Q: The target is a response regulator from Geobacter sp., with this sequence: MTESVLFVDDETLILDYLRILFAGEGVRILFANNGAQALEIAGRERISVLVADYRLPVMNGMDLVRLVRERSTDTVPIIMSGYSEFPALRDHVHRERIFRIIPKPWKGVEMVTAVREAIAESRELRGRKGAEGISEHPKACAG

The starting minibinder is: MSELLEQLIMIVSDMDPDELERFERVLRRYLKKGGLSKRNVEIVEELLEYVKVIKQEKKAAEQ

Predicted complex (target, then binder):
Amino acid sequence: MTESVLFVDDETLILDYLRILFAGEGVRILFANNGAQALEIAGRERISVLVADYRLPVMNGMDLVRLVRERSTDTVPIIMSGYSEFPALRDHVHRERIFRIIPKPWKGVEMVTAVREAIAESRELRGRKGAEGISEHPKACAG
Amino acid sequence: MSELLEQLIMIVSDMDPDELERFERVLRRYLKKGGLSKRNVEIVEELLEYVKVIKQEKKAAEQ
Repeated sequence: MTESVLFVDDETLILDYLRILFAGEGVRILFANNGAQALEIAGRERISVLVADYRLPVMNGMDLVRLVRERSTDTVPIIMSGYSEFPALRDHVHRERIFRIIPKPWKGVEMVTAVREAIAESRELRGRKGAEGISEHPKACAG
Repeated sequence: MSELLEQLIMIVSDMDPDELERFERVLRRYLKKGGLSKRNVEIVEELLEYVKVIKQEKKAAEQ
């Protein structure tokens, strides 16, 4: 099964580069230019990893992470952030369980590494949830 | 010096030759297609000049 990664950034040039960067990585790549589009995609696609720029129109990337994970607790979030935004992010990282913050400017190798690690984390969470999920809703007919 | 241009320079500086060629095609398509803001046109034009410099440096190093 191919893992799906959703990249969210209002800069189309960054998304076009990410398409090139991940072309050979064996993952399915989805793109959104804003939070609303990202939520629409997450509503119809199973998303293993969410990579969101912190600065997005209307809502910030942290708001987006919270909204996506309300519907999918095993989606692993990565935030791309400028250094001036780090103080605001630090207060919310543990609360929102952000897997990785990638400071700008980043290199392609940093992004590939972070996504690979996030995919591994997503697979681990899904495997554990699958085993525990059998008992999450006790079946009424099972004795 | 915009944050976007700085990011794109970092990306281009680290590209292998195949990635650089593909990304250059993307940048040139943006200029031909139109519809970009004046700011984004300037960013793409400046980035393409940087790409030329990197390609020339790599060619010179091979000689």

A: Every structure and outcome here is a computed prediction, not an experimental measurement.

Q: The first round is p.Gln7Met. In helix 1, binder Gln7 rests against target Pro105 and Trp106, hydrogen bonding to the tryptophan's backbone and side chain. Does the mutation weaken the interaction?

A: Yes, the predicted interaction is far weaker, with no reliable placement of the binder. Methionine probably cannot replace the hydrogen bonds of the glutamine amide.

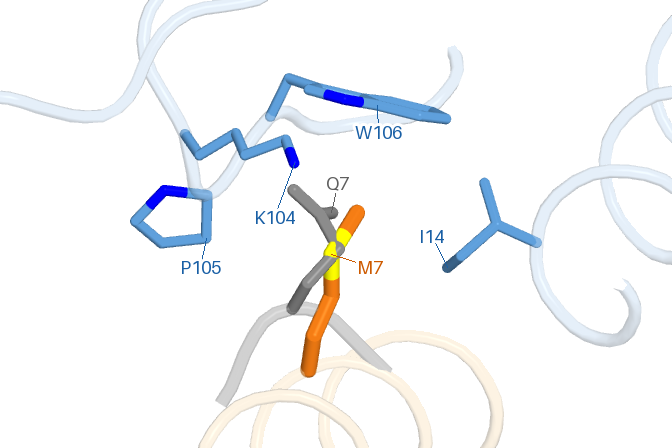
Binder p.Gln7Met, with the old side chain gray, the new one orange, and target Ile14, Lys104, Pro105 and Trp106 blue. The close-ups each come from a single predicted structure, whose polar contacts are dashed; only those that persist from model to model count as bonds in the text.

Q: Next door, binder Glu6 lies against target Pro105. In the model, does p.Glu6Arg tighten or loosen the complex?

A: Neither; the modelled complex is about as tight. Arg6 only grazes Pro105, suggesting that neither this contact nor the charge matters much.

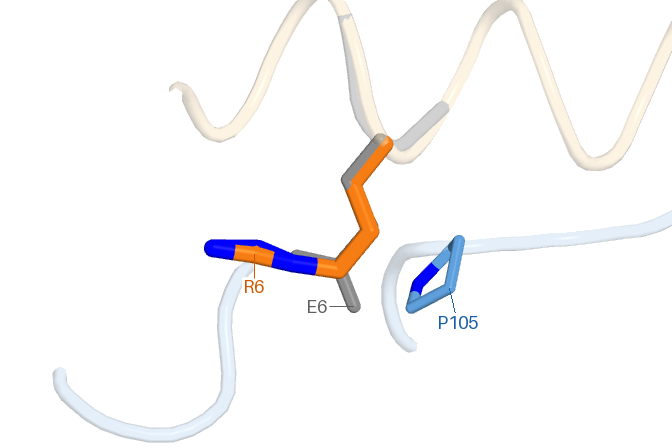
Binder p.Glu6Arg beside target Pro105.

Q: Back at binder Gln7, the hydrogen bond partner of target Trp106, is there any binding benefit from p.Gln7Leu?

A: None. It's a large predicted liability. Again no dependable pose emerges, and leucine, like methionine, presumably lacks the polar group this site needs.

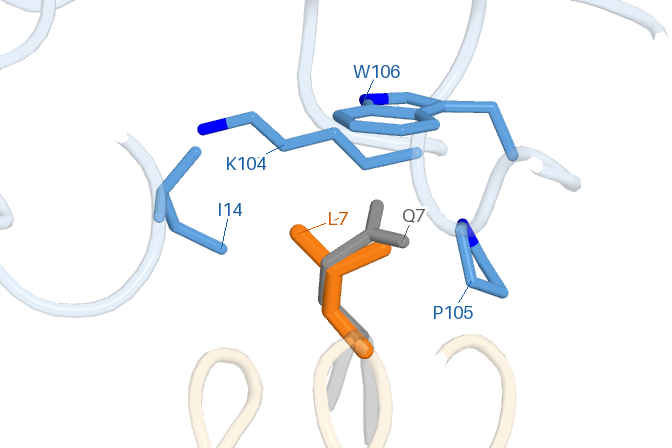
Binder p.Gln7Leu near target Ile14, Pro105 and Trp106.

Q: In helix 2, binder Arg22 leans on target Ile20, and binder Leu27 brushes target Leu13. Is the variant with p.Arg22His and p.Leu27Phe predicted to bind more strongly?

A: No, it appears to bind far more weakly. Phe27 presses on Leu13, but His22 hardly reaches Ile20. Binder Phe23, Val26 and Tyr30 lose target Ile20, Asp16 and Thr12 respectively, despite a new salt bridge from binder Arg39 to target Glu11. Helix 2 may be displaced, by either mutation.

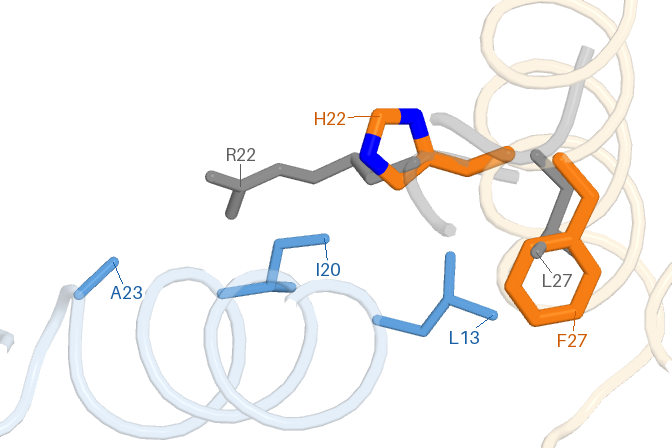
Binder p.Arg22His and p.Leu27Phe with target Leu13, Ile20 and Ala23.

Q: Is p.Leu27Phe alone, at that light contact with target Leu13, an upgrade?

A: No, a large predicted downgrade. Phe27 gains Leu13, but binder Arg22 and Phe23 lose target Ile20, and binder Val26 loses target Asp16. The bulky ring probably props helix 2 away from the target.

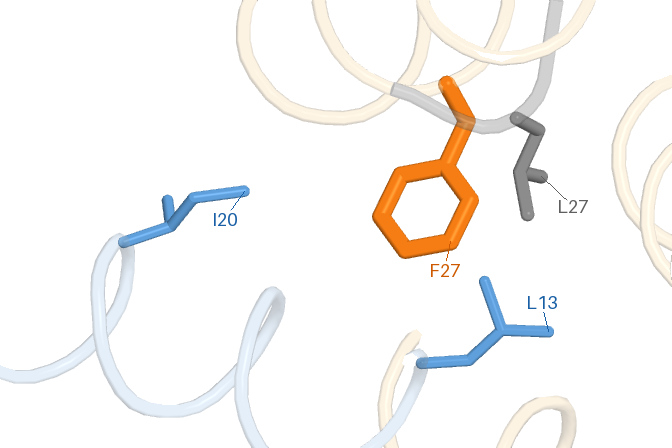
Binder p.Leu27Phe with target Leu13 and Ile20.

Q: The next round pairs p.Gln7His with p.Tyr30Asp. Binder Gln7 bonds to target Trp106, while binder Tyr30 covers target Thr12, Leu13 and Asp16 and hydrogen bonds to that aspartate. Does the pair weaken the interaction?

A: No, the predicted interaction is essentially unaffected, and the parent stays. His7 keeps the bond to the Trp106 backbone, which may be what methionine and leucine lack. Asp30 sits near the like-charged Asp16, and binder Asn40 picks up target Leu13. The contacts don't explain why losing the tyrosine is tolerated; the mutations could offset each other.

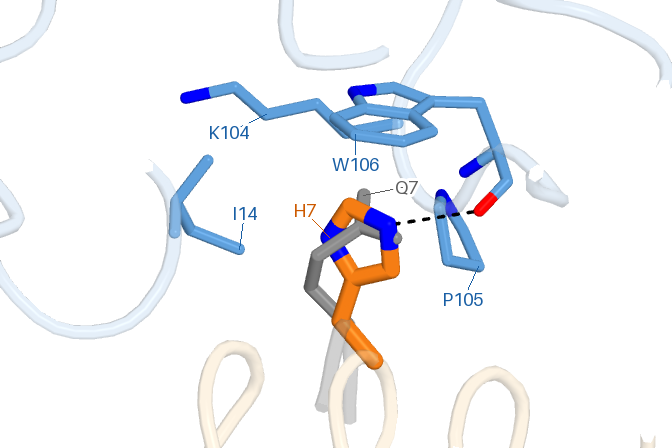
Binder p.Gln7His near target Ile14, Pro105 and Trp106.

Q: Binder Arg22 meets target Ile20, and binder Leu27 skims target Leu13. Do p.Arg22Ile and p.Leu27Ala together tighten or loosen the modelled complex?

A: They loosen it greatly. Neither new side chain holds a lasting contact, and binder Val26 shifts from target Asp16 to Ile20. Lost reach is a plausible cause, though the blame can't be divided.

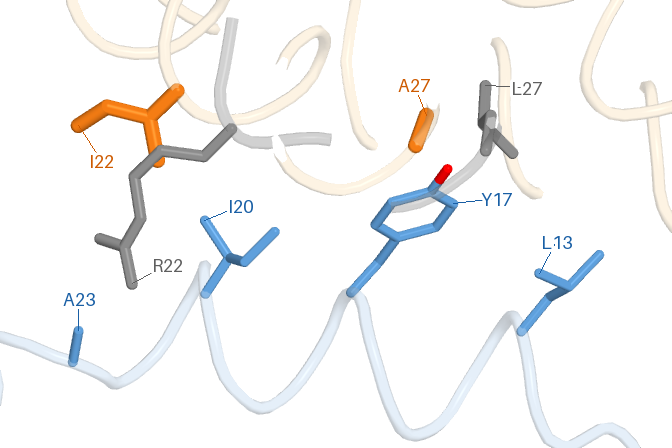
Binder p.Arg22Ile and p.Leu27Ala with target Leu13, Tyr17 and Ile20.

Q: Any binding benefit from p.Tyr30Phe, which removes the binder hydroxyl that bonds to target Asp16?

A: None. It's a major predicted liability. The ring still meets target Leu13 and Asp16, but the hydrogen bond is gone, and binder Leu8 and Arg22 lose target Leu13 and Ile20 respectively. A wholly nonpolar ring is probably a poor neighbour for the carboxylate.

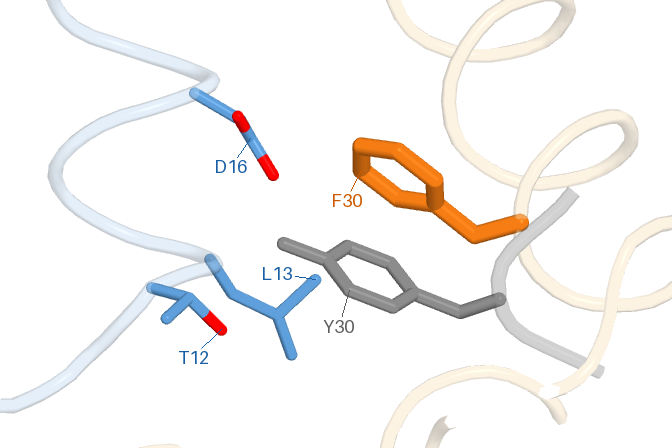
Binder p.Tyr30Phe with target Thr12, Leu13 and Asp16.

Q: Early in helix 1, binder Leu4 sits against target Glu11 and Ile14. Is the p.Leu4Ile variant predicted to bind more strongly?

A: No, it appears to bind more weakly. Ile4 touches the same residues, so the contacts offer no explanation. Branching nearer the backbone may fit less well.

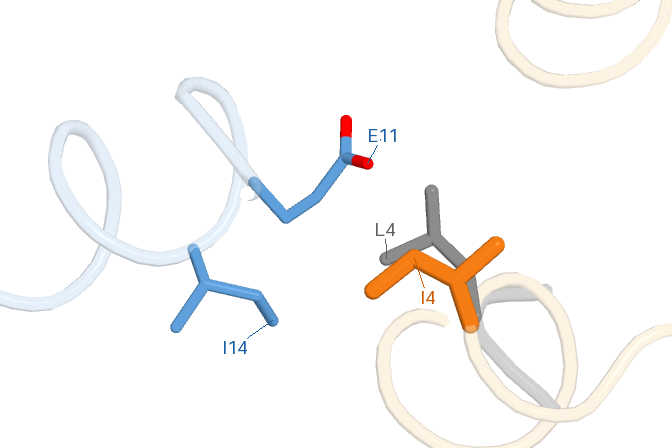
Binder p.Leu4Ile beside target Glu11 and Ile14.

Q: In helix 2, binder Phe23 contacts target Tyr17 and Ile20, and binder Val26 contacts target Asp16. Is p.Phe23Val with p.Val26Leu an upgrade?

A: No, a steep predicted downgrade. Val23 keeps its partners and Leu26 spreads onto Tyr17 and Ile20, but binder Met15, Arg22 and Tyr30 lose target Tyr17, Ile20 and Thr12 respectively. Moving bulk along the helix seems to disturb its neighbours.

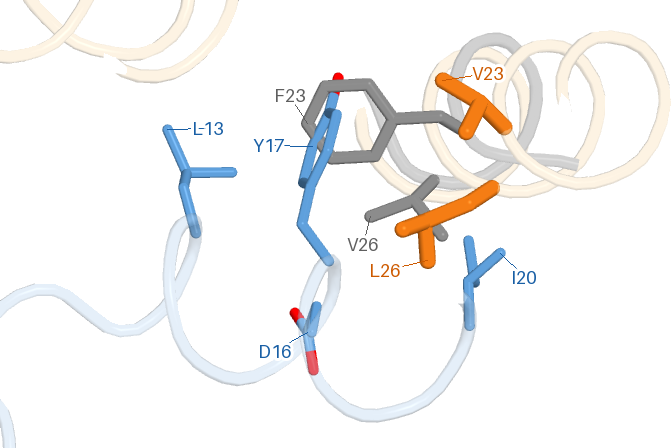
Binder p.Phe23Val and p.Val26Leu with target Asp16, Tyr17 and Ile20.

Q: Does p.Leu4Ala, shortening the binder side chain on target Glu11 and Ile14, weaken the interaction?

A: Yes, it weakens the predicted interaction. Ala4 keeps Glu11 but loses Ile14, which binder Gln7 now touches. Given the isoleucine result, leucine's length and shape both seem useful.

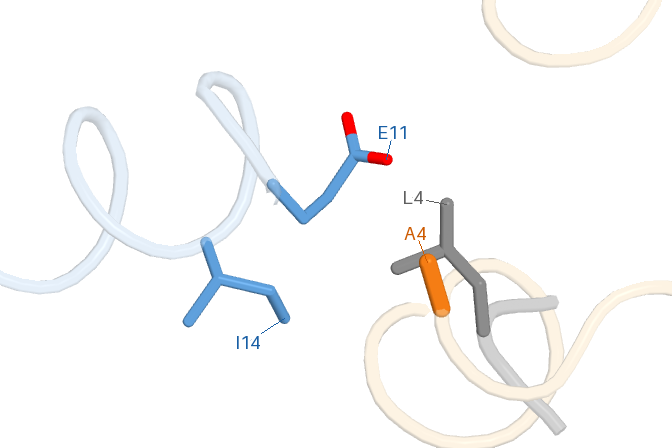
Binder p.Leu4Ala beside target Glu11 and Ile14.

Q: Binder Met10, in helix 1, lies over target Pro105 and Lys107, and binder Arg22 over target Ile20. In the model, do p.Met10Asp and p.Arg22Val tighten or loosen the complex?

A: They loosen it severely, leaving no trustworthy pose. Aspartate may suit the nonpolar proline poorly, and valine may fall short of Ile20, but neither effect is isolated.

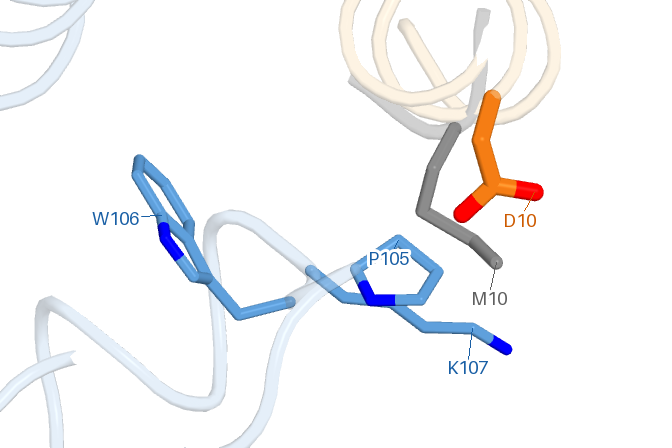
Binder p.Met10Asp near target Pro105, Trp106 and Lys107.

Q: Binder Lys32, in helix 2, has no stable target contact. Any binding benefit from p.Lys32Arg?

A: Yes, a predicted benefit, and this becomes the parent. Arg32 makes no stable contact either, and binder Tyr30 loses target Thr12, so the contacts don't explain the gain.

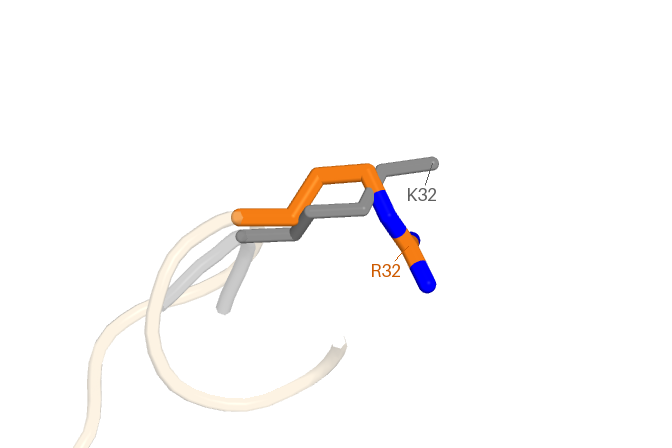
Binder p.Lys32Arg, with no target residue close enough to draw.

Q: Binder Ile11, in helix 1, nestles against target Tyr17 and Trp106. Is the p.Ile11Gly variant predicted to bind more strongly than this new parent?

A: Yes, it appears to bind more strongly, and the mutation is kept. Gly11 only grazes Tyr17, but binder Leu8 now reaches Tyr17 and binder Met10 reaches Trp106. Removing the side chain may let helix 1 settle closer, outweighing glycine's usual cost to a helix.

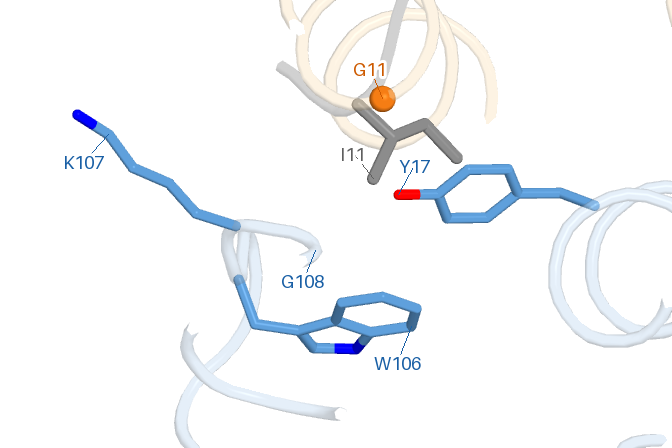
Binder p.Ile11Gly with target Tyr17, Trp106, Lys107 and Gly108.

Q: Neither binder Val12 in helix 1 nor Asn40 in helix 3 consistently touches the target. Is p.Val12Ser with p.Asn40Arg an upgrade?

A: Yes, a predicted upgrade, and both join the parent. Arg40 forms a salt bridge with target Glu11, while Ser12 brushes target Tyr17. The binder's Gly11 backbone now hydrogen bonds to Tyr17, and its loop residue Asp14 to the backbone of target Gly108 and Val109. These polar links probably help, though the credit belongs to the pair.

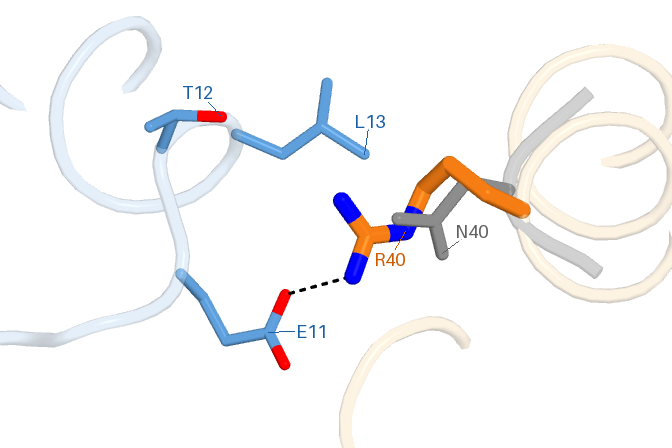
Binder p.Asn40Arg near target Glu11, Thr12 and Leu13.

Q: Binder Tyr30 now touches target Leu13 and bonds to Asp16, while binder Val44, in helix 3, just reaches Leu13. Do p.Tyr30Phe and p.Val44Leu weaken the interaction?

A: Yes, the predicted interaction weakens. Both new side chains rest on Leu13, and Phe30 meets Asp16 without a hydrogen bond. The extra packing apparently fails to repay the missing hydroxyl.

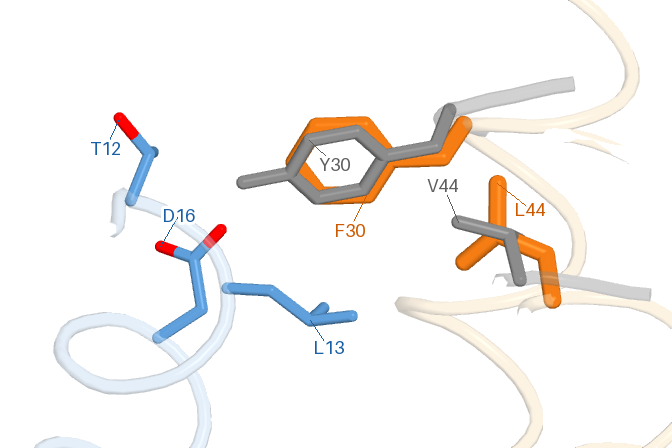
Binder p.Tyr30Phe and p.Val44Leu with target Thr12, Leu13 and Asp16.

Q: With binder Arg22 on target Ile20 and binder Tyr30 bonded to target Asp16, do p.Arg22Lys and p.Tyr30Arg tighten or loosen the modelled complex?

A: Neither; it is about as tight, so the parent stays. Lys22 keeps Ile20, Arg30 forms a salt bridge with Asp16, and binder Val44 gains target Leu13. One polar partner for Asp16 seems able to replace another.

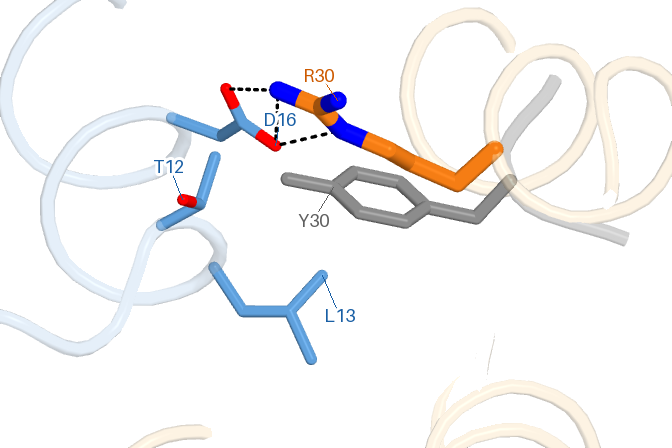
Binder p.Tyr30Arg with target Thr12, Leu13 and Asp16.

Q: Binder Leu8, in helix 1, sits among target Leu13, Ile14 and Tyr17, and binder Asp14 bonds to the backbone of target Gly108 and Val109. Is the variant with p.Leu8Asn and p.Asp14Glu predicted to bind more strongly?

A: No, it appears to bind far more weakly, and its placement becomes uncertain. Asparagine puts a polar amide in a hydrophobic patch, and glutamate may be too long for the backbone bonds. Either could be responsible.

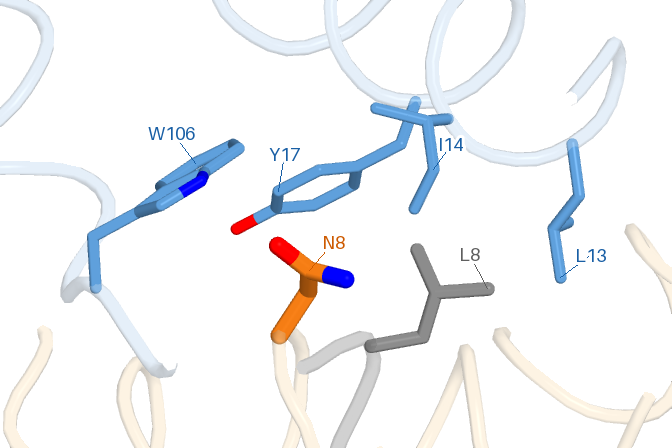
Binder p.Leu8Asn among target Leu13, Ile14, Tyr17 and Trp106.

Q: Which design is best overall?

A: The one carrying p.Ile11Gly, p.Val12Ser, p.Lys32Arg and p.Asn40Arg. It is predicted to be far better than the start, with a confidently modelled interface. Its sequence is: MSELLEQLIMGSSDMDPDELERFERVLRRYLRKGGLSKRRVEIVEELLEYVKVIKQEKKAAEQ

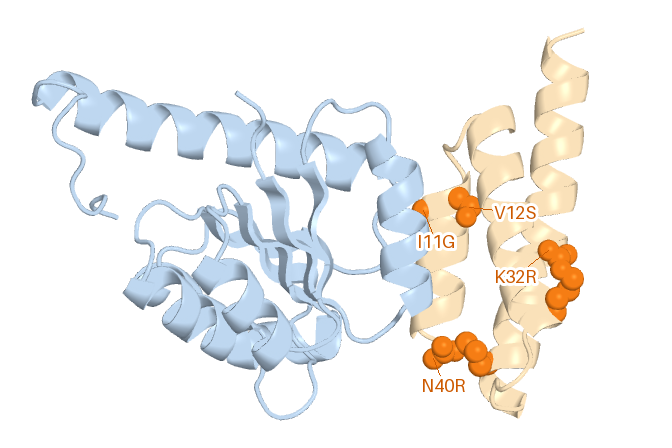
The final complex, with the target pale blue, the binder pale orange and the side chains that differ from the start as orange spheres.

Q: What does this target want from a binder?

A: The predictions favor a close-fitting hydrophobic centre with polar anchors around it. In binder helix 1, position 7 needs to hydrogen bond to the target Trp106 backbone, as glutamine does and histidine can. Leucines at binder positions 4 and 8 cover the target patch around Leu13, Ile14 and Tyr17, binder Met10 covers target Pro105 to Lys107, and glycine is preferred to isoleucine at binder position 11.

In helix 2, they favor a long side chain at 22 and phenylalanine at 23 against target Ile20, with binder Val26 and Leu27 retained. Binder position 30 suits a polar partner for target Asp16, such as tyrosine or perhaps arginine. At the edges, binder Asp14 holds the backbone of target Gly108 and Val109, and binder Arg40, favored together with Ser12, pairs with target Glu11. Binder Arg32 helps for unclear reasons, and position 6 tolerates a charge reversal.

The predictions disfavor nonpolar replacements at binder position 7, phenylalanine at 27 or 30, and isoleucine or alanine at 4. Judging only from paired mutations, they also caution against polar residues at 8 or 10, short ones at 22, and moving bulk from 23 to 26.